# Substitutions in a Minibinder Against a Penicillinase Repressor

The target was a penicillinase repressor from Planctomycetota.

Target sequence: MSETDPSPRELDVLKALWELGSGSVREVHQRMCPDGELAFNTIQTLLRIMETKGLVRHRADGRTFVYEPTYSRDRVTSRLLHRTFDGALDQVVLSLLQVKDASESELRELERLIAAARKRKAAEGEPGSKGG

Starting binder: MRRYSREEALAEMEEHYPEYSEGKPVETYLAELKADMEGDGPSTEDELLNLLAVFYREEYDEFLAANR

Predicted structure:
Amino acid sequence: MSETDPSPRELDVLKALWELGSGSVREVHQRMCPDGELAFNTIQTLLRIMETKGLVRHRADGRTFVYEPTYSRDRVTSRLLHRTFDGALDQVVLSLLQVKDASESELRELERLIAAARKRKAAEGEPGSKGG
Amino acid sequence: MRRYSREEALAEMEEHYPEYSEGKPVETYLAELKADMEGDGPSTEDELLNLLAVFYREEYDEFLAANR
């Protein structure tokens, strides 16, 4: 298994950090556990473990560590999808459509996004002529 | 990662963060922490204790370097 793949709980920590930009253990705890679902020391320990995996890094600010994510949300999400489906975009889409009951309008929007991506890709890959 | 014996790990934590257990026996603290982290950390309490000792030592050393 990849040592950089977050668990579900580790992903929740990353979501808090992506929203905060960076945060102390206390700030992450308050964002994740407004009702006290997990202890402060649990969040502190998770962040340290995540740092050994390369998912976060810290800087010292007095006696307090301020953590930030090593990778963007897009990079982490893309990496997880790639590992799950081996980069098979059709399998990603099929899996999402099985979980989500997409409306007709949502399907049309997906079609527009795919068409735009194909057009962009064709323009990037053609070194001088579209007719190629 | 640095390996401590159980006794060494406890000594590191008592030296650098004596309030780590929040007044609980160490075994109670480790079991609760491990349960809270279900699946997200070391599989045994001894490994968890070693990680904590390493983390507290690193924080201490970094604190000294930052506040020289």

All structures here were computed, so every effect on binding is a prediction rather than a measurement.

## Round 1: F55Y and E62H

The binder's Phe55 lay against target Arg48, Ile49 and Thr52, while its Glu62 hydrogen-bonded to target His58 and touched Phe65. With F55Y and E62H, the design ranked lower than the start. No reliable binding pose emerged, and neither substitution could be singled out.

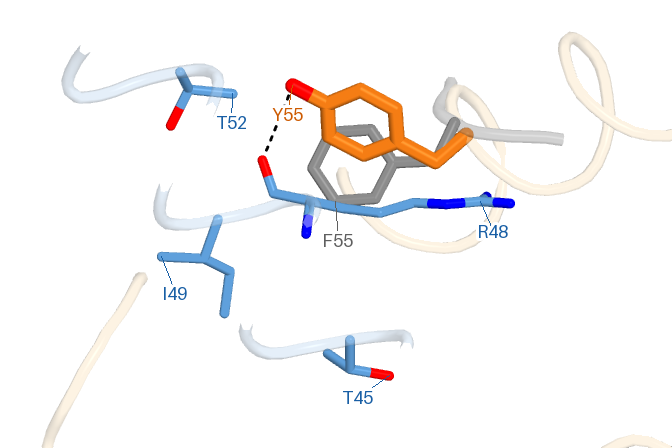
F55Y is shown with the old side chain in gray, the new in orange, and target Thr45, Arg48, Ile49 and Thr52 in blue. Dashes in these pictures mark polar contacts in a single prediction; the text goes by what most predictions agree on, which may be fewer bonds.

## Round 2: E22D and L48H

E22D shortened a binder loop residue that hydrogen-bonded to target Asn41, and L48H replaced a leucine that grazed target Thr45. The pair came out behind the start in the prediction. Its placement was uncertain; shorter reach or a polar ring in a hydrophobic position may have been responsible.

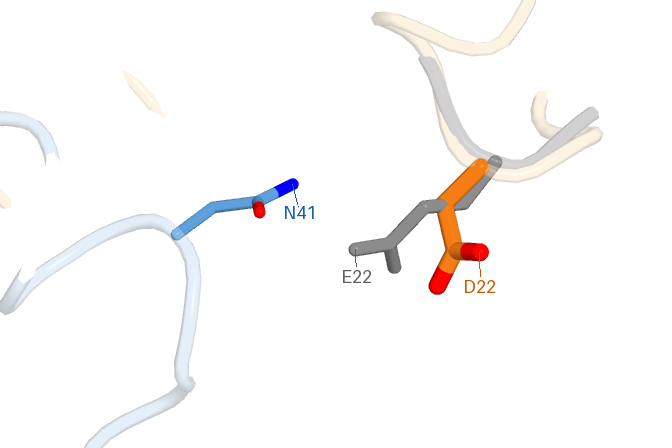
E22D is shown near target Asn41, with the variant overlaid on the earlier pose.

## Round 3: M37N and N50E

Met37, in the binder's second helix, rested on target Thr45, Leu46 and Ile49, whereas binder Asn50 had no lasting target contact. M37N with N50E ranked below the start. The complex could not be modelled with confidence, plausibly because a short amide suited that largely nonpolar patch poorly.

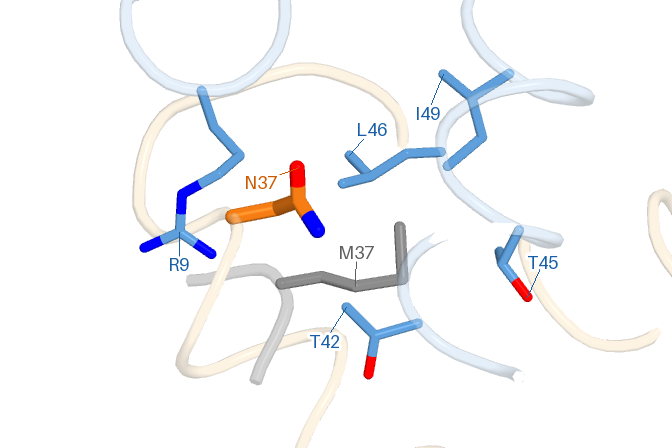
M37N is shown among target Thr45, Leu46 and Ile49.

## Round 4: M37E and F55A

M37E and F55A changed two binder residues that both touched target Ile49 and together spanned its helix from Thr45 to Thr52. This variant fell far behind the start in the prediction and found no dependable pose. Adding a charge while removing a ring probably left the patch without much of its hydrophobic cover.

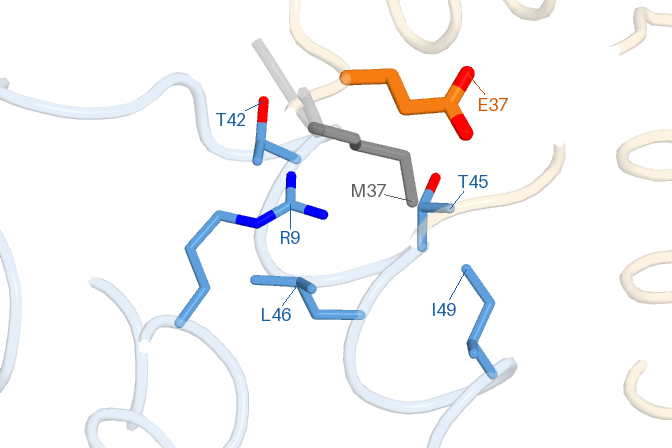
M37E appears with target Arg9, Thr42, Thr45, Leu46 and Ile49.

## Round 5: G41F and E62L

G41F replaced a binder loop glycine that brushed target Ile49, and E62L replaced the hydrogen-bond partner of target His58. The result ranked lower than the start, with no trustworthy pose. Leucine could not supply that hydrogen bond, though the loop may also have needed glycine's flexibility.

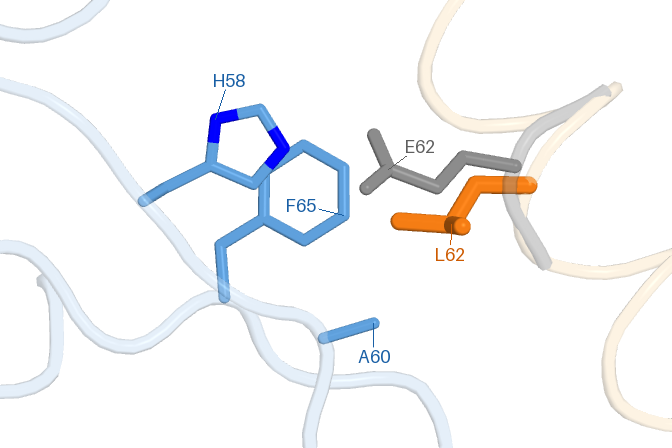
E62L is overlaid on the earlier pose beside target His58, Ala60 and Phe65.

## Round 6: Y29F and F55K

Y29F removed the hydroxyl from a binder tyrosine that scarcely reached target Asn41, while F55K replaced the ring lying on target Arg48, Ile49 and Thr52. The variant came out about level with the start, which remained the best design so far.

Binder Phe29 now packed against Asn41, and binder Asp36 against target Leu38, but Lys55 kept only Arg48 of the ring's former partners. The gains may have offset the losses, or lysine's long aliphatic stem may have partly stood in for the ring.

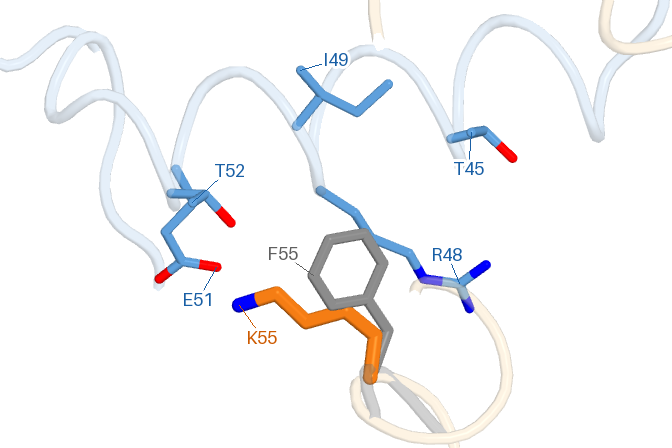
F55K is shown with target Thr45, Arg48, Ile49, Glu51 and Thr52.

## Round 7: E59I and E62L

Binder Glu59 formed a salt bridge with target Arg48, binder Glu62 bonded to target His58, and both touched target Phe65. E59I and E62L together put the design behind the start in the prediction. No pose was convincing, suggesting that nonpolar bulk beside Phe65 could not replace the polar pairings.

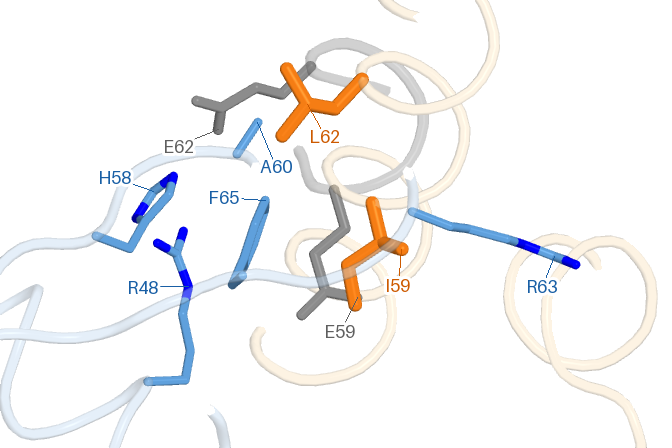
E59I and E62L appear with target Arg48, His58 and Phe65.

## Round 8: Y29H and P42D

Y29H and P42D altered binder residues in only glancing contact with target Asn41 and Ile49, respectively. The design ranked below the start and could not be placed reliably. Such faint contacts explained little, although losing proline might have loosened the binder's loop.

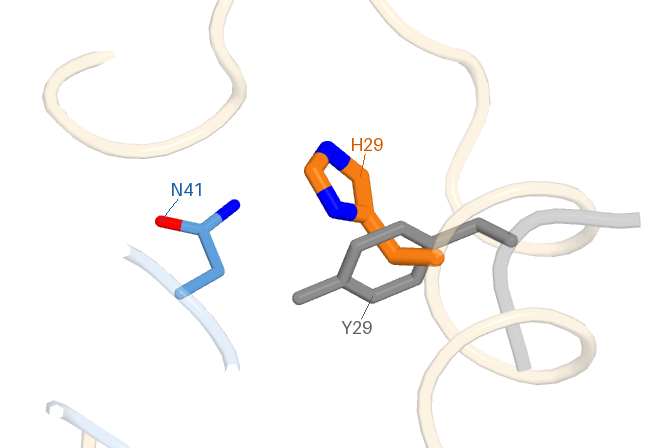
Y29H is shown beside target Asn41, superimposed on the earlier pose.

## Round 9: M37L

M37L alone exchanged the binder methionine resting on target Thr45, Leu46 and Ile49 for leucine. It came out ahead in the prediction and became the best design so far.

Leu37 touched the same target residues, so new partners did not explain the gain. Leucine is hydrophobic like methionine but has fewer rotatable bonds, and may have filled the site at less cost in flexibility. A nonpolar preference also fitted the lower ranks of the variants carrying asparagine or glutamate here.

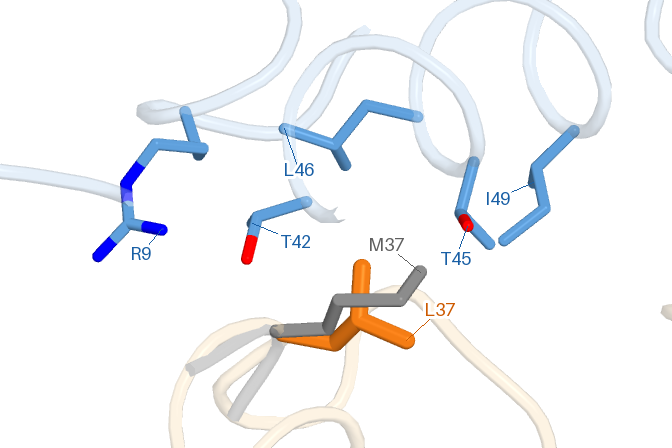
M37L is shown against target Thr45, Leu46 and Ile49.

## Round 10: D40H and F63I

Binder Asp40 hydrogen-bonded to target Ser7 and lay against Leu46 and the like-charged Glu10; binder Phe63 touched target Arg63. Adding D40H and F63I to the M37L design lowered its rank.

His40 merely touched Ser7, while Ile63 spread across target Arg63, Thr64 and Phe65. The lost hydrogen bond and packing at binder position 40 probably outweighed any relief from charge repulsion.

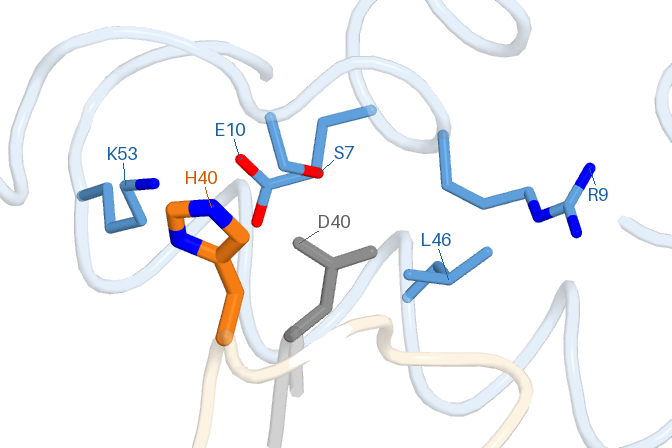
D40H appears with target Ser7, Glu10 and Leu46.

## Round 11: E59L and F63W

E59L replaced the binder glutamate paired with target Arg48, and F63W enlarged the ring beside target Arg63. The prediction placed this variant behind the M37L design. Leu59 retained contact with target Phe65 but lost the salt bridge, Trp63 gained no partners, and binder Phe55 slipped off target Thr52. The missing charge pair was a plausible cost.

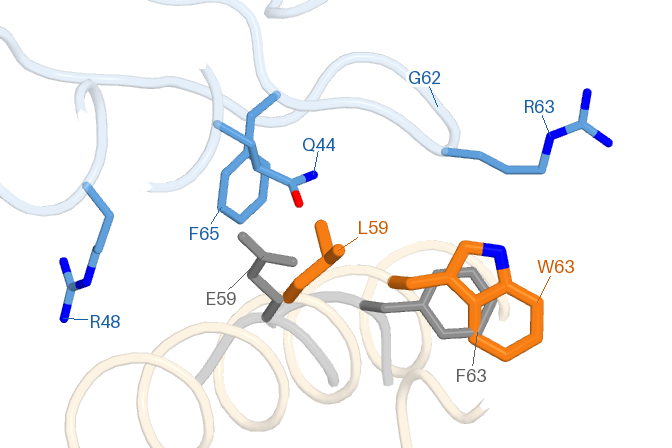
E59L and F63W are shown with target Arg48, Arg63 and Phe65.

## Round 12: S5T and F63I

S5T changed a binder loop serine with no persistent target contact, and F63I again replaced the ring on target Arg63. This combination ranked higher than the M37L design, and both substitutions were carried forward.

Ile63 met target Arg63, Thr64 and Phe65. Hydrogen bonds appeared from binder Glu59 to target Gln44 and from binder Asn67 to the backbone of target Gly62, while binder Asp36 let go of target Thr42. Isoleucine may have fitted better, with D40H masking the benefit in round 10, but its effect was never separated from that of S5T.

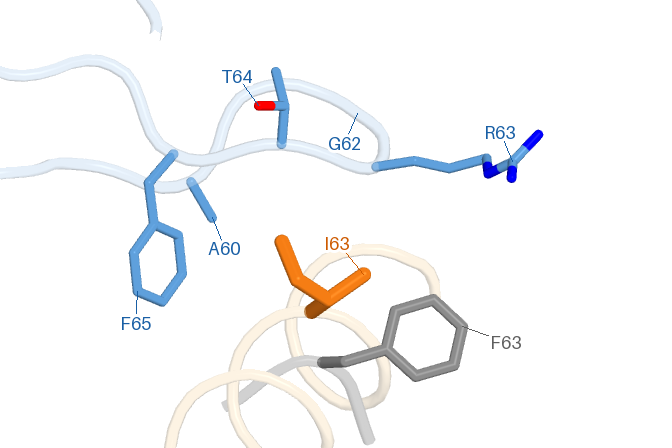
F63I is shown beside target Gly62, Arg63, Thr64 and Phe65.

## Round 13: F55Y

F55Y, now alone, added a hydroxyl to binder Phe55, which covered target Arg48, Ile49 and Thr52 and shared a backbone hydrogen bond with Arg48. It came out behind the best design so far in the prediction.

Tyr55 lay instead against target Gln44, Arg48 and Phe65, and binder Tyr56 replaced Glu59 as the hydrogen-bond partner of Gln44. Accommodating the hydroxyl apparently drew the ring away from hydrophobic Ile49.

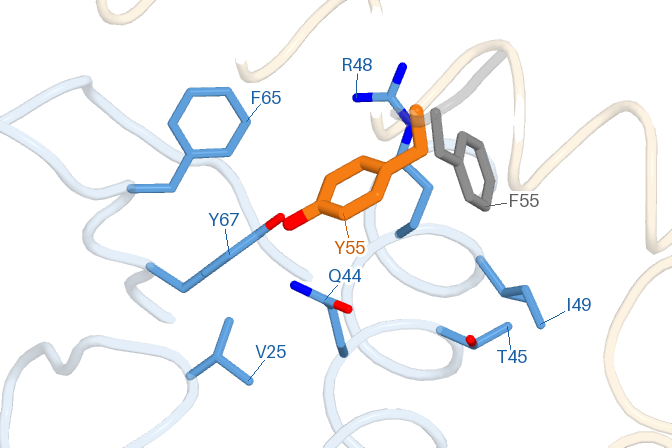
F55Y appears with target Gln44, Arg48, Ile49 and Phe65.

## Round 14: Y29F and K34F

Y29F and K34F both lay in the binder's second helix, where Tyr29 skimmed target Asn41 and Lys34 made no regular target contact. The pair ranked higher and was kept in the best design so far.

Phe29 settled against Asn41, as in round 6, while Phe34 stayed off the interface. Binder Asp36 regained target Thr42, and binder Tyr17 traded a hydrogen bond to Asn41 for packing against target Gln44. Binder Glu38 and Glu59 lost contacts with target Arg9 and Gln44, respectively. The helix may have seated better through either substitution or both.

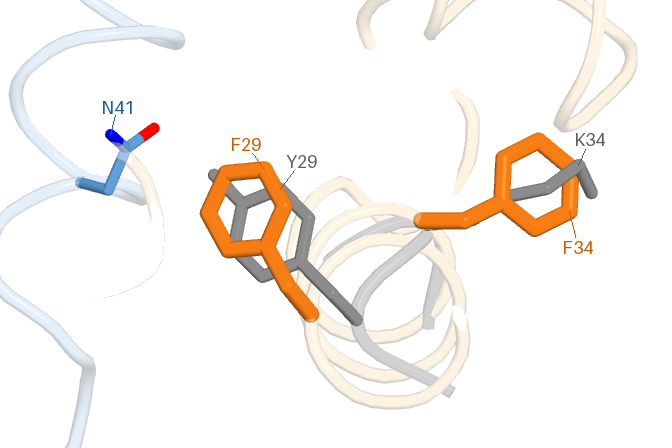
Y29F and K34F are shown with target Asn41.

## Round 15: L37N and E58D

L37N replaced the binder leucine on target Thr45, Leu46 and Ile49, and E58D shortened a glutamate by then salt-bridged to target Arg48. The variant ranked far below the round 14 design and had no credible pose. Polarity at binder position 37 was again a likely cause, perhaps compounded by aspartate's shorter reach.

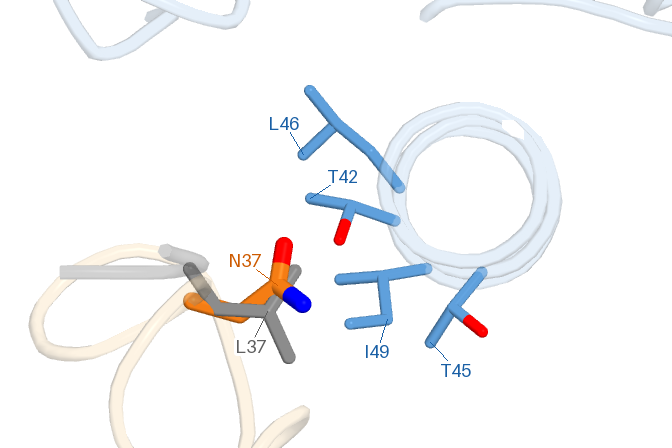
L37N appears among target Thr42, Thr45, Leu46 and Ile49.

## Round 16: L48A

L48A trimmed a leucine in the binder's third helix that only brushed target Thr45. In the prediction, it finished far behind the best design so far.

Ala48 made no consistent target contact, and binder Tyr17 lost its packing against target Gln44, although binder Phe55 reached Thr45 and binder Glu59 bonded to Gln44. These shifts hardly explained so large a drop. Leu48 may have supported the binder's own fold, which would also fit the L48H variant of round 2.

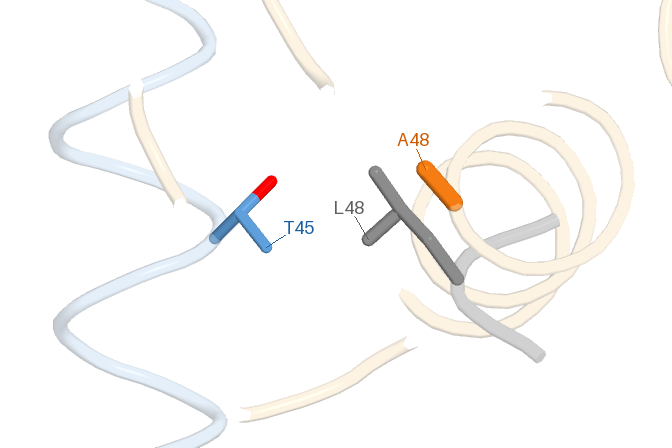
L48A is shown near target Thr45.

## Round 17: L33F and D40N

L33F enlarged a binder residue resting on target Thr42 and Thr45, while D40N neutralized the aspartate beside target Ser7, Glu10 and Leu46. Together they ranked far lower than the best design so far.

Asn40 kept those partners, and Phe33 additionally reached target Asn41. Amid other shifts, binder Phe29 lost Asn41 and binder Asp36 lost its hydrogen bond to Thr42. The larger ring may have crowded its neighbors, though a cost from D40N could not be excluded.

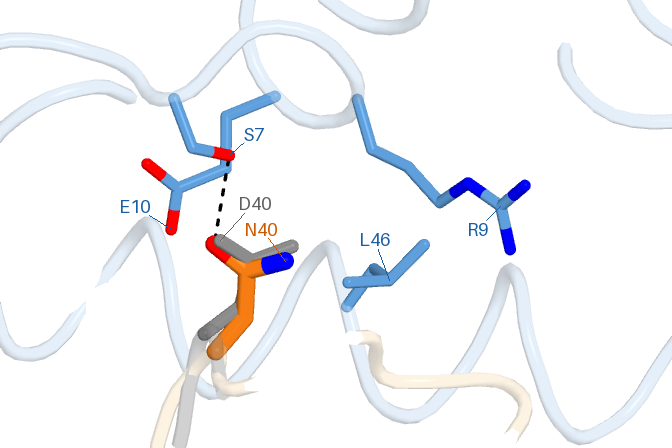
D40N appears with target Ser7, Arg9, Glu10 and Leu46.

## Round 18: E22P and L52I

E22P changed a binder loop residue that no longer held a stable target contact, and L52I reshaped a side chain packed against target Thr45. The variant came out behind the round 14 design in the prediction. Pro22 stayed off the interface, Ile52 only grazed Thr45, and binder Leu37 lost that threonine too. Isoleucine's branching may have disturbed the packing, or proline may have strained the loop.

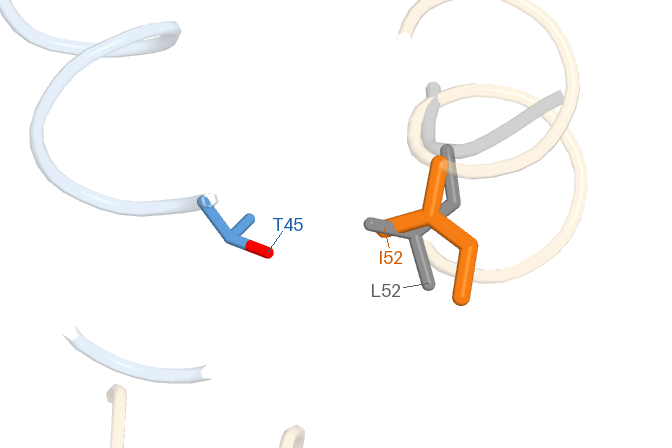
L52I is shown beside target Thr45.

## The resulting design

The best design overall came from round 14. It carried S5T, Y29F, K34F, M37L and F63I, ranked far higher than the start, and had a confidently predicted interface.

Final binder: MRRYTREEALAEMEEHYPEYSEGKPVETFLAELFADLEGDGPSTEDELLNLLAVFYREEYDEILAANR

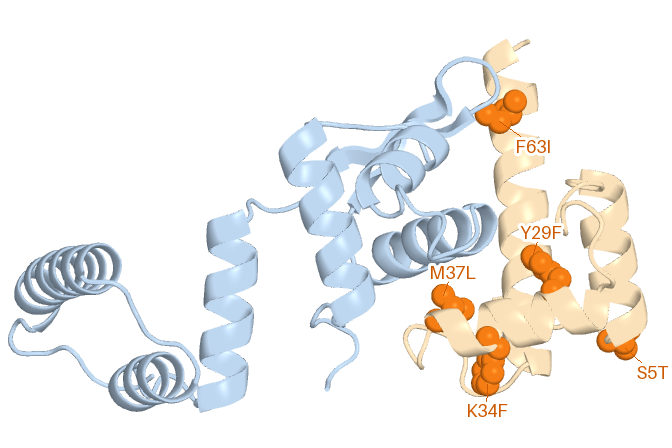
The whole final complex shows the target in pale blue and the binder in pale orange, with side chains that differ from the start as orange spheres.

## What the predictions favored

The predictions favored hydrophobic cover for the target helix bearing Thr45, Leu46 and Ile49, supplied by binder Leu33, Leu37, Leu51, Leu52 and Phe55. Single substitutions gave the clearest evidence: leucine outranked methionine at binder position 37, phenylalanine outranked tyrosine at 55, and leucine far outranked alanine at 48 despite little target contact. Binder Phe29 on target Asn41 and binder Ile63 on target Arg63, Thr64 and Phe65 were favored too, though each arrived with a second substitution.

Acidic residues bordered this patch: binder Asp36, Glu38, Asp40, Glu58 and Glu62 paired with target Thr42, Arg9, Ser7, Arg48 and His58, respectively. On the less certain evidence of paired substitutions, the changes to avoid in the binder were polar residues at 37, extra bulk at 33, isoleucine at 52, and replacement of the carboxylates at 40, 59 and 62.